The target is a bacterial polymerase nucleotidyl transferase domain-containing protein.

Target sequence: MRRSKLQESILSMVEMKRIEALGRQIADRFRPERIILFGSYANGQPTEDSDVDLLVILPFEGYPFRVASAILSATNPDFAVDVLARTPEQIEQRLALGNDFIQEILEQGKVLHEATNAGMGK

Starting nanobody, numbered sequentially along the chain: QVQLQESGGGLVQAGGSLRLSCAASGSLSRFPSMGWYRQAPGKEREQVAGILGDVPLNYADSVKGRFTISRDNDTVYLQMNSLKPEDTAVYYCAAYGPSRRRPGTSEVYWGQGTQVTVSS

This is the structural model for those sequences.
């Protein structure tokens, strides 16, 4: 049995275990409030060309693309990942402006991580 | 309440070095993001460097190669080498974390500042 053909097919799609492990790595290192998997890996049919899409919600200063780059550089995943970094205020502002994209992520995405002591209120 | 306290400022000759530190107290959680800012007389406050988790970012062009930000939990440091008179400013520590006043939002916390004066 030639394993190389099967390996090439398998290695072009990302297992959920690896996505969840990346989520834990990000959570441990950056202490975000929430990590949400969205896009085809969350609620669609991913293809071999699909990126893993993550929304990472955490407090920060500066440009979100630099924060996303820092997260990817520090975790160095060996599969294609697209990170959207947003502050809680940026999420709130986009929802208030009727941003369908953010609303869909929050409604249809899979929560990989949520901080237990932030915003819990009791 | 979160309180930030800077230390390590002072008077130094051009070409010298200083190490600033800033400790955060009154928080049970680590801050996701911290940083250093500075404000010279008559100028706007500018970011000197930021740090996300333990990853440095956002160095001002004027300090690249001379300043190094680092952190140990909720204590952030700024190593300042090859100091120039134009580095003279009040340096402020900042921390970004969850807001207690508006749950679900974030808030920036500022220190009171420490003076750095570089003589020629």
């Amino acid at each position: 049995m030639r394993r190389s053909k099967l390996q090439e097919s398998i290695l072009s799609m990302v297992e959920m275990k690896r996505i969840e492990a990346l989520g834990r790595q990000i959570a441990d290192r950056f202490r975000p409030e929430r990590i949400i998997l969205f896009g085809s890996y969350a609620n669609g049919q991913p293809t071999e060309d699909s990126d893993v899409d993550l929304l990472v919600i955490l407090p920060f200063e500066g440009y979100p693309f630099r924060v996303a780059s820092a997260i990817l550089s520090a975790t160095n995943p060996d599969f294609a990942v697209d990170v959207l970094a947003r502050t809680p205020e940026q999420i709130e502002q986009r929802l208030a402006l009727g941003n369908d994209f953010i609303q869909e992520i929050l409604e249809q995405g899979k929560v990989l991580h949520e901080a237990t002591n932030a915003g819990m209120g009791k | 309440q979160v309180q930030l306290q800077e230390s390590g400022g002072g008077l130094v000759q051009a070409g010298g070095s200083l190490r600033l530190s800033c400790a955060a107290s009154g928080s049970l959680s680590r801050f996701p993001s911290m940083g250093w800012y500075r404000q010279a007389p008559g100028k706007e406050r500018e970011q000197v460097a930021g740090i996300l988790g333990d990853v440095p970012l956002n160095y001002a062009d004027s300090v690249k190669g001379r300043f190094t930000i680092s952190r140990d939990n909720d204590t952030v440091y700024l190593q300042m080498n090859s100091l120039k008179p134009e580095d003279t400013a009040v340096y402020y520590c900042a921390a970004y974390g969850p807001s207690r006043r508006r749950p679900g939002t974030s808030e920036v916390y500022w220190g009171q500042g420490t003076q750095v004066t570089v003589s020629s």

Every structure and effect on binding described here is a computed prediction, not a measurement.

## Round 1: CDR2 and CDR3

The variant with Leu52 to Arg, Asp54 to Trp, Pro98 to Ala and Ser106 to Arg is predicted to have much lower affinity than the starting design, our first reference. It finds no reliable pose. In the reference, Leu52 rests against target Phe30 and Val67, Asp54 forms a salt bridge with target Arg29, and Ser106 hydrogen-bonds to target Glu89. Any of these could be disrupted, so no single mutation can be blamed.

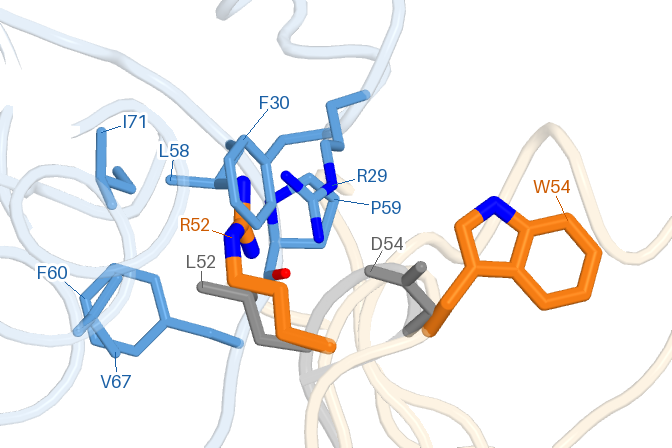
Leu52 to Arg and Asp54 to Trp, overlaid on the reference pose near target Arg29, Phe30 and Val67, with old side chains gray, new ones orange and target residues blue. These views use one predicted model apiece and draw its polar contacts as dashes; some don't hold up in repeat predictions, and the text doesn't count them.

## Round 2: all three loops

After Arg30 to Asp, Ser33 to Lys, Leu52 to Asp and Glu107 to Arg, modeled binding falls sharply, with no dependable pose. Asp30 might relieve repulsion from target Arg31, but the mutations at 33 and 52 bring charges to sites that lay against the target's Phe60 and Phe30, respectively. Burying those charges would probably be costly.

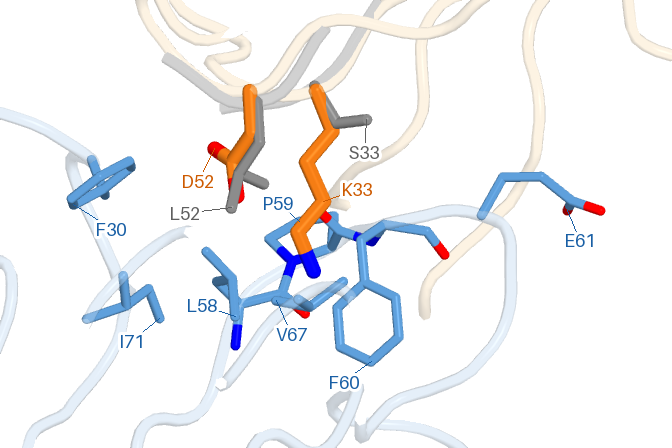
Leu52 to Asp and Ser33 to Lys, overlaid on the reference pose near target Phe30, Phe60 and Val67.

## Round 3: position 98

The Pro98 to Leu variant is expected to bind more strongly than the reference. In CDR3, proline only grazes target Glu33 and Pro59, whereas leucine packs against both. Its longer nonpolar side chain probably closes a gap. This design becomes the reference.

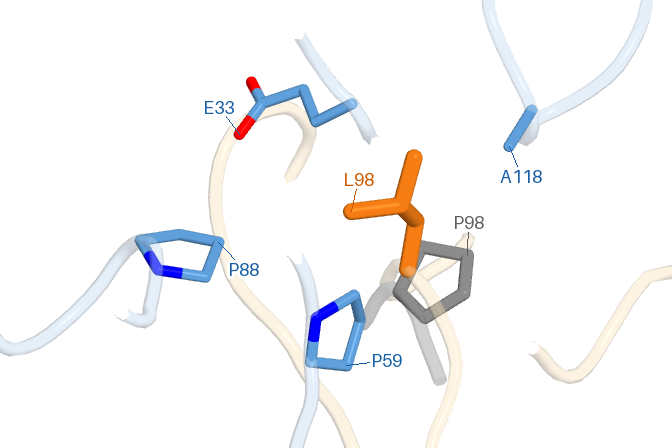
Pro98 to Leu beside target Glu33 and Pro59.

## Round 4: positions 54, 96 and 98

When Asp54 to Asn, Tyr96 to Lys and Leu98 to Ile are modeled, the complex is greatly destabilized and its pose becomes uncertain. Asparagine cannot keep the salt bridge to target Arg29, lysine replaces a ring lying against target Pro59 and Glu61, and isoleucine reshapes the newly gained packing. Their effects cannot be separated here.

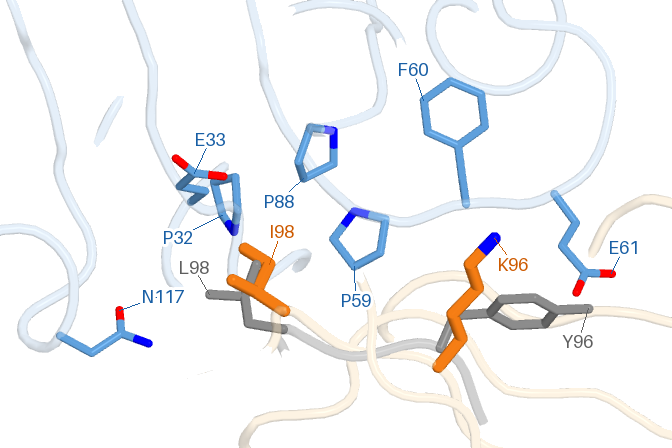
Leu98 to Ile and Tyr96 to Lys near target Glu33, Pro59 and Glu61.

## Round 5: position 106

Ser106 to Gly is predicted to lower affinity. Serine holds target Glu89 with two hydrogen bonds, one from its backbone and one from its hydroxyl. Glycine keeps only the first, which suggests that the hydroxyl is useful, although extra CDR3 flexibility could also contribute. Ser106 stays.

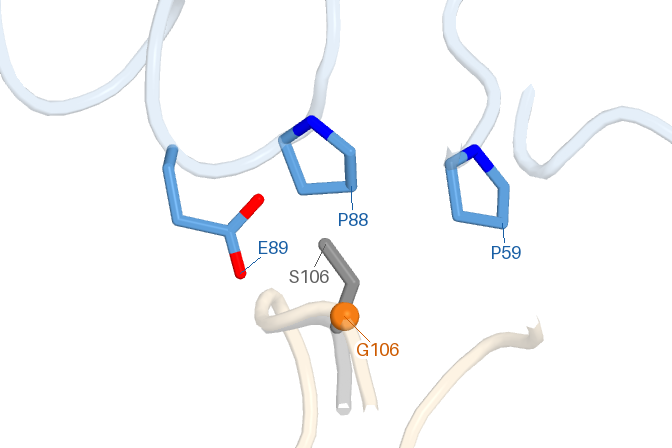
Ser106 to Gly beside target Pro88 and Glu89.

## Round 6: position 57

Per the model, Leu57 to Tyr moves binding neither up nor down appreciably. Tyrosine keeps leucine's contact with target Arg66, reaches target Val67 and hydrogen-bonds to the backbone of target Glu61. Its CDR2 neighbor Leu52 also gains target Ile71. These additions bring no clear benefit, so the reference is unchanged.

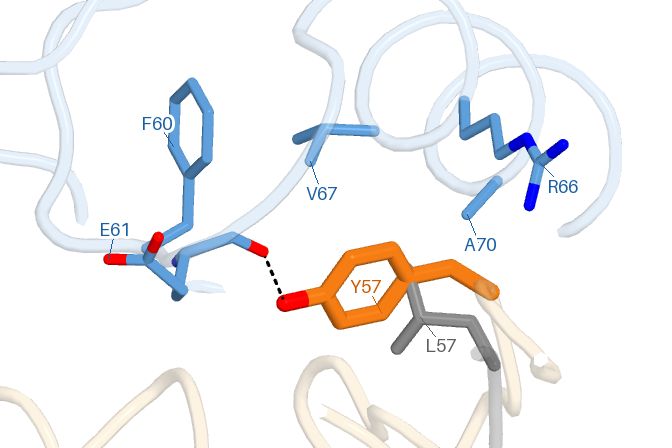
Leu57 to Tyr near target Glu61, Arg66 and Val67.

## Round 7: position 33

The Ser33 to Asp variant is expected to bind far less strongly than the reference, and it has no convincing pose. This CDR1 serine sits against target Phe60, next to the acidic Glu61. A carboxylate there would probably lose water and meet a like charge, making it a poor substitute for a small neutral group.

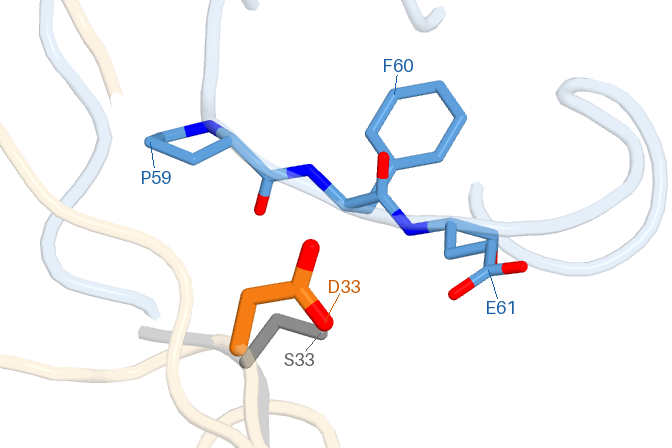
Ser33 to Asp, overlaid on the reference pose near target Pro59, Phe60 and Glu61.

## Round 8: positions 32, 33, 54 and 104

Modeling Pro32 to Gly, Ser33 to Asp, Asp54 to Glu and Gly104 to Asn greatly destabilizes the complex, leaving no trustworthy pose. Glycine removes the Pro32 ring that meets target Pro59. However, Asp33 alone has the same outcome, so this round says little about the other three mutations.

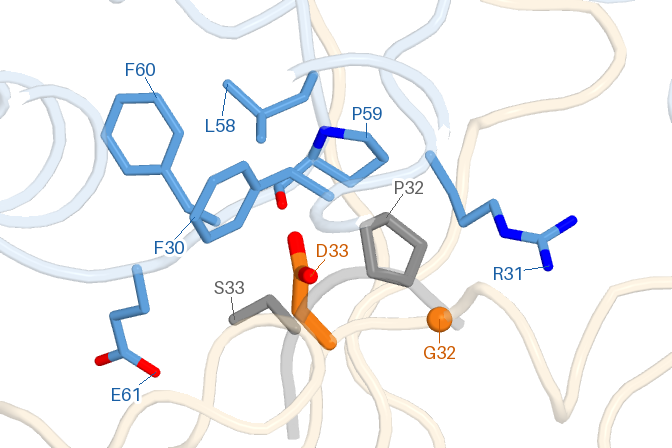
Ser33 to Asp and Pro32 to Gly, overlaid on the reference pose near target Phe30, Pro59 and Phe60.

## Round 9: position 58

Asn58 to Asp is computed to be affinity-lowering. This CDR2 asparagine only brushes target Glu61, Gly62 and Arg66, while aspartate makes a salt bridge with Arg66. The new bridge does not explain the loss; perhaps the cost of shedding water, or repulsion from Glu61, outweighs it. Asn58 stays.

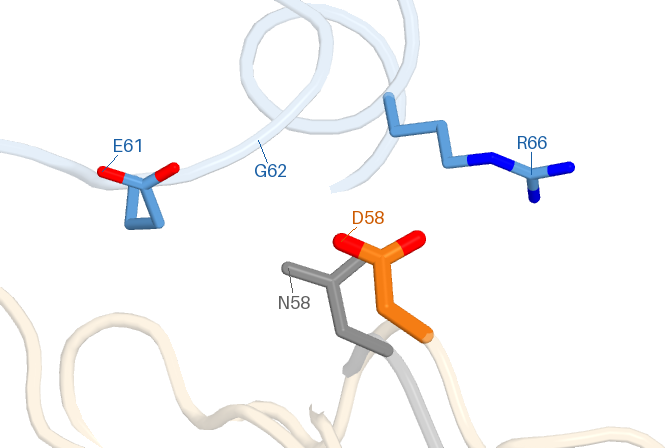
Asn58 to Asp near target Glu61, Gly62 and Arg66.

## Round 10: positions 57, 100, 101 and 104

With Leu57 to Ile, Arg100 to Val, Arg101 to His and Gly104 to Lys, predicted binding moves upward. Lys104 packs against target Glu33, which glycine hardly reached, though it also approaches the like-charged target Arg34. Ile57 trades firm contact with target Arg66 for several glancing ones, and Pro32 shifts from target Pro59 to Phe30. Positions 100 and 101 make little or no contact before or after. The gain belongs to the group, and all four mutations enter the reference.

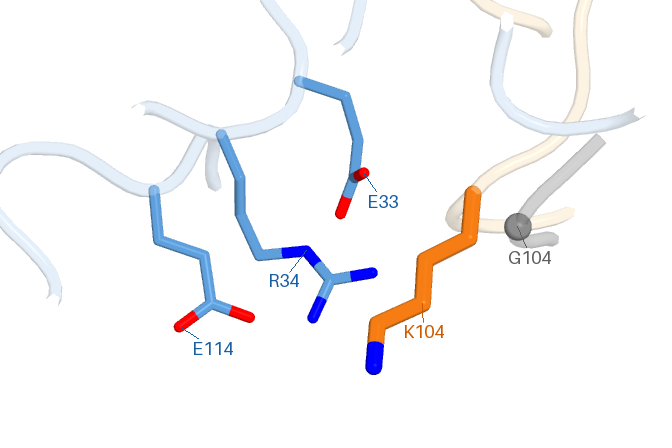
Gly104 to Lys beside target Glu33 and Arg34.

## Round 11: position 57

The Ile57 to Leu variant is expected to bind about as strongly as the reference, which keeps Ile57. Leucine only skims target Arg66. Elsewhere, Pro32 moves from target Phe30 to Leu58 and Pro59, framework Tyr37 hydrogen-bonds to target Glu61, and Lys104 loses its packing on target Glu33. This reversal suggests that the previous gain came from the CDR3 mutations, without depending on that particular lysine contact.

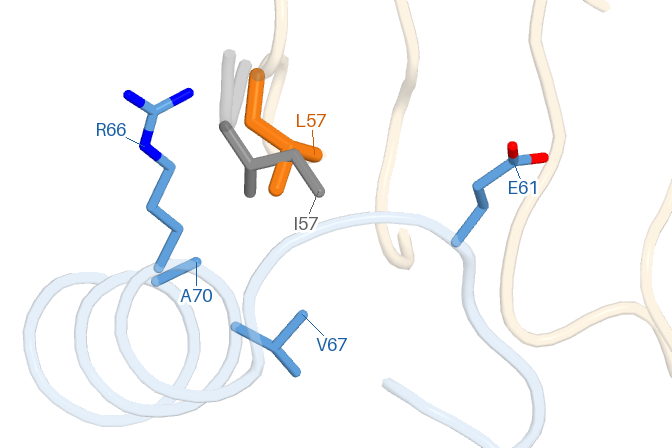
Ile57 to Leu near target Arg66, Val67 and Ala70.

## Round 12: positions 29, 52, 54 and 106

When Ser29 to Phe, Leu52 to Ile, Asp54 to Arg and Ser106 to Asn are modeled, the complex is severely destabilized and cannot be placed reliably. Arg54 would face its former salt-bridge partner, target Arg29, with a like charge. The mutations at 52 and 106 also alter side chains that meet target Phe30 and Glu89, so several causes are plausible.

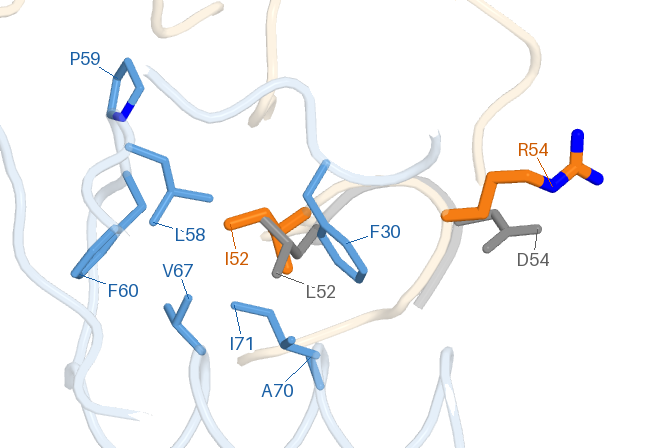
Leu52 to Ile and Asp54 to Arg near target Phe30, Val67 and Ile71.

## Round 13: position 106

Ser106 to Arg is predicted to lower affinity drastically, with no credible pose. Although arginine complements the charge of target Glu89, serine fits closely between that residue and target Pro59. The long side chain probably cannot enter without disturbing the fit. This mutation could by itself account for round 1.

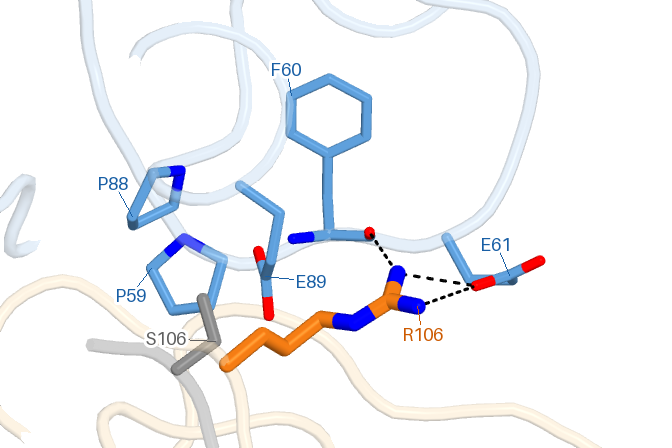
Ser106 to Arg near target Pro59, Glu61 and Glu89.

## Round 14: positions 54, 104 and 106

Per the model, binding drops steeply after Asp54 to Pro, Lys104 to Pro and Ser106 to Ile, and no pose is well supported. Isoleucine has no hydroxyl to offer target Glu89. The prolines replace side chains that met target Arg29 and Glu33, and may also distort CDR2 and CDR3.

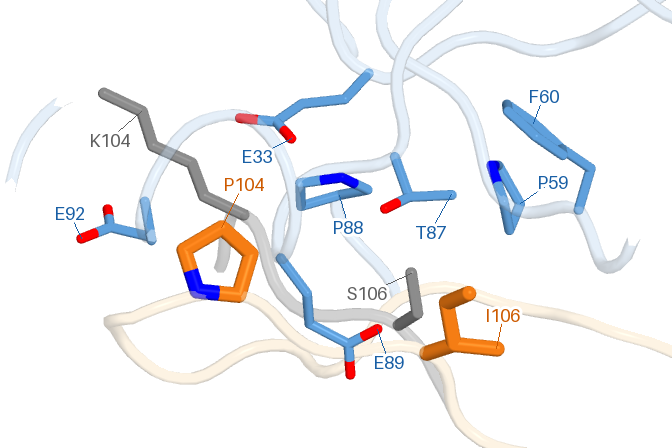
Ser106 to Ile and Lys104 to Pro near target Glu33, Pro59 and Glu89.

## Round 15: position 52

The Leu52 to Asp variant is expected to bind much more weakly than the reference, and it lacks a reliable pose. Leucine covers a hydrophobic patch formed by Phe30 and Val67 on two target helices. Aspartate is shorter and charged, so it probably sacrifices that packing while burying a carboxylate. This could suffice to explain round 2.

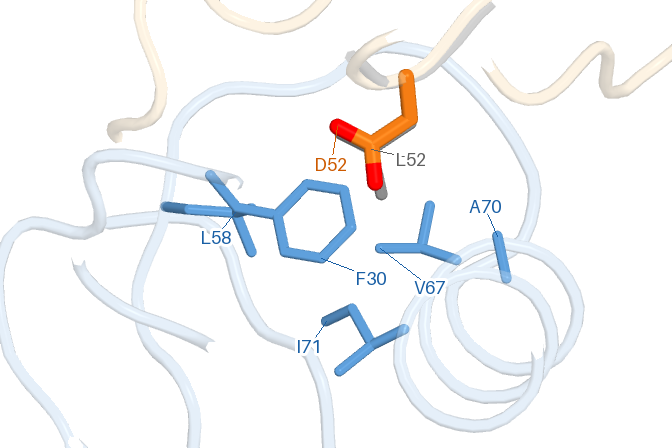
Leu52 to Asp, overlaid on the reference pose near target Phe30, Leu58 and Val67.

## Round 16: positions 57, 96 and 106

The modeled complex is greatly destabilized by Ile57 to Thr, Tyr96 to Leu and Ser106 to Arg. Arg106 forms salt bridges with target Glu61 and Glu89, Thr57 meets target Val67, and Leu96 keeps target Phe60 and Glu61 but loses Pro59. Meanwhile, Ser33 leaves target Phe60 and Asp54 loses its bridge to target Arg29. Given round 13, Arg106 is the likeliest cause despite its attractive contacts.

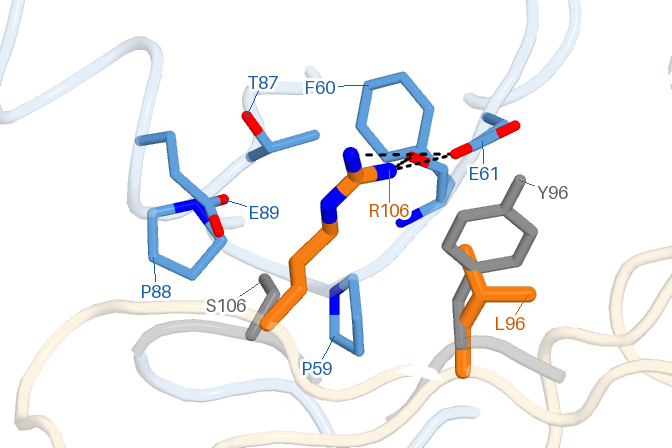
Ser106 to Arg and Tyr96 to Leu near target Phe60, Glu61 and Glu89.

## Round 17: positions 54, 96 and 107

The variant with Asp54 to Asn, Tyr96 to Leu and Glu107 to Asp is predicted to have higher affinity. Asn54 gives up the bridge to target Arg29, Leu96 retains only target Phe60, and position 107 still has no lasting contact.

New hydrogen bonds appear elsewhere: Ser33 trades its packing on target Phe60 for a bond to the target Pro59 backbone, while framework Tyr37 and Gln47 bond to the side chain and backbone of target Glu61. The smaller residue at 96 may let this target loop settle closer, but no variant isolates that effect. All three mutations join the reference.

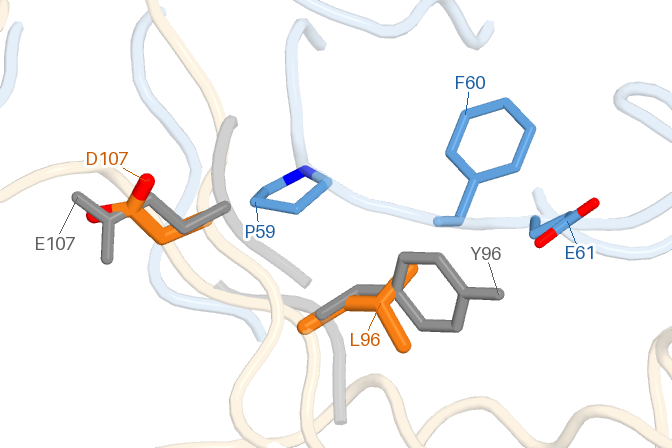
Tyr96 to Leu and Glu107 to Asp, with target Pro59, Phe60 and Glu61.

## Round 18: positions 33, 55, 98 and 105

After Ser33 to Gly, Val55 to Leu, Leu98 to Lys and Thr105 to Met, computed binding falls far below the reference, with no dependable pose. Glycine removes the serine hydroxyl beside target Pro59, and lysine brings a charge where Leu98 packed. Larger side chains at 55 and 105 might also crowd target Ala70 and Pro88, respectively. Their individual costs are unknown.

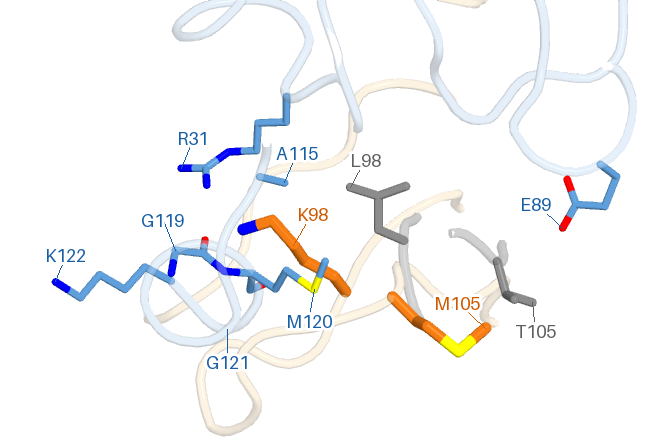
Leu98 to Lys and Thr105 to Met, overlaid on the reference pose, with target Arg31, Glu89 and Met120.

## The final design and what the target favors

The round 17 design is the best overall, with a confidently modeled interface and much stronger predicted binding than the start. It carries Asp54 to Asn, Leu57 to Ile, Tyr96 to Leu, Pro98 to Leu, Arg100 to Val, Arg101 to His, Gly104 to Lys and Glu107 to Asp.

Final sequence: QVQLQESGGGLVQAGGSLRLSCAASGSLSRFPSMGWYRQAPGKEREQVAGILGNVPINYADSVKGRFTISRDNDTVYLQMNSLKPEDTAVYYCAALGLSVHRPKTSDVYWGQGTQVTVSS

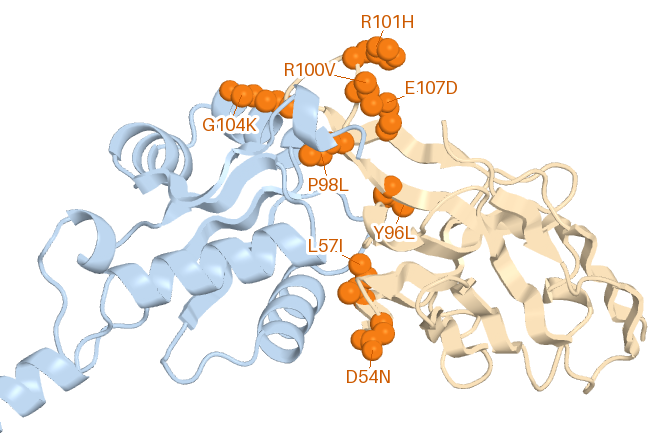
The whole final complex, with the target pale blue, the binder pale orange and side chains that differ from the start as orange spheres.

The predictions favor nonpolar side chains at the center of this interface. Binder Leu52 covers target Phe30, Leu58, Val67 and Ala70, with Pro32 and Val55 alongside. Leu96 meets target Phe60, and Leu98, the only improvement traced to a single mutation, meets target Glu33 and Pro59. Binder position 57 is more forgiving, accepting leucine, isoleucine or tyrosine.

The favored hydrogen bonds come from neutral residues: Ser33, Tyr37 and Gln47 along the target's Pro59 to Glu61 loop, and a compact Ser106 at target Glu89. The predictions argue against aspartate at binder positions 33, 52 and 58, and against arginine or glycine at 106. Salt bridges are a poor guide here, since designs that add them at 58 or 106 fare worse, and the best design does without the original one to target Arg29.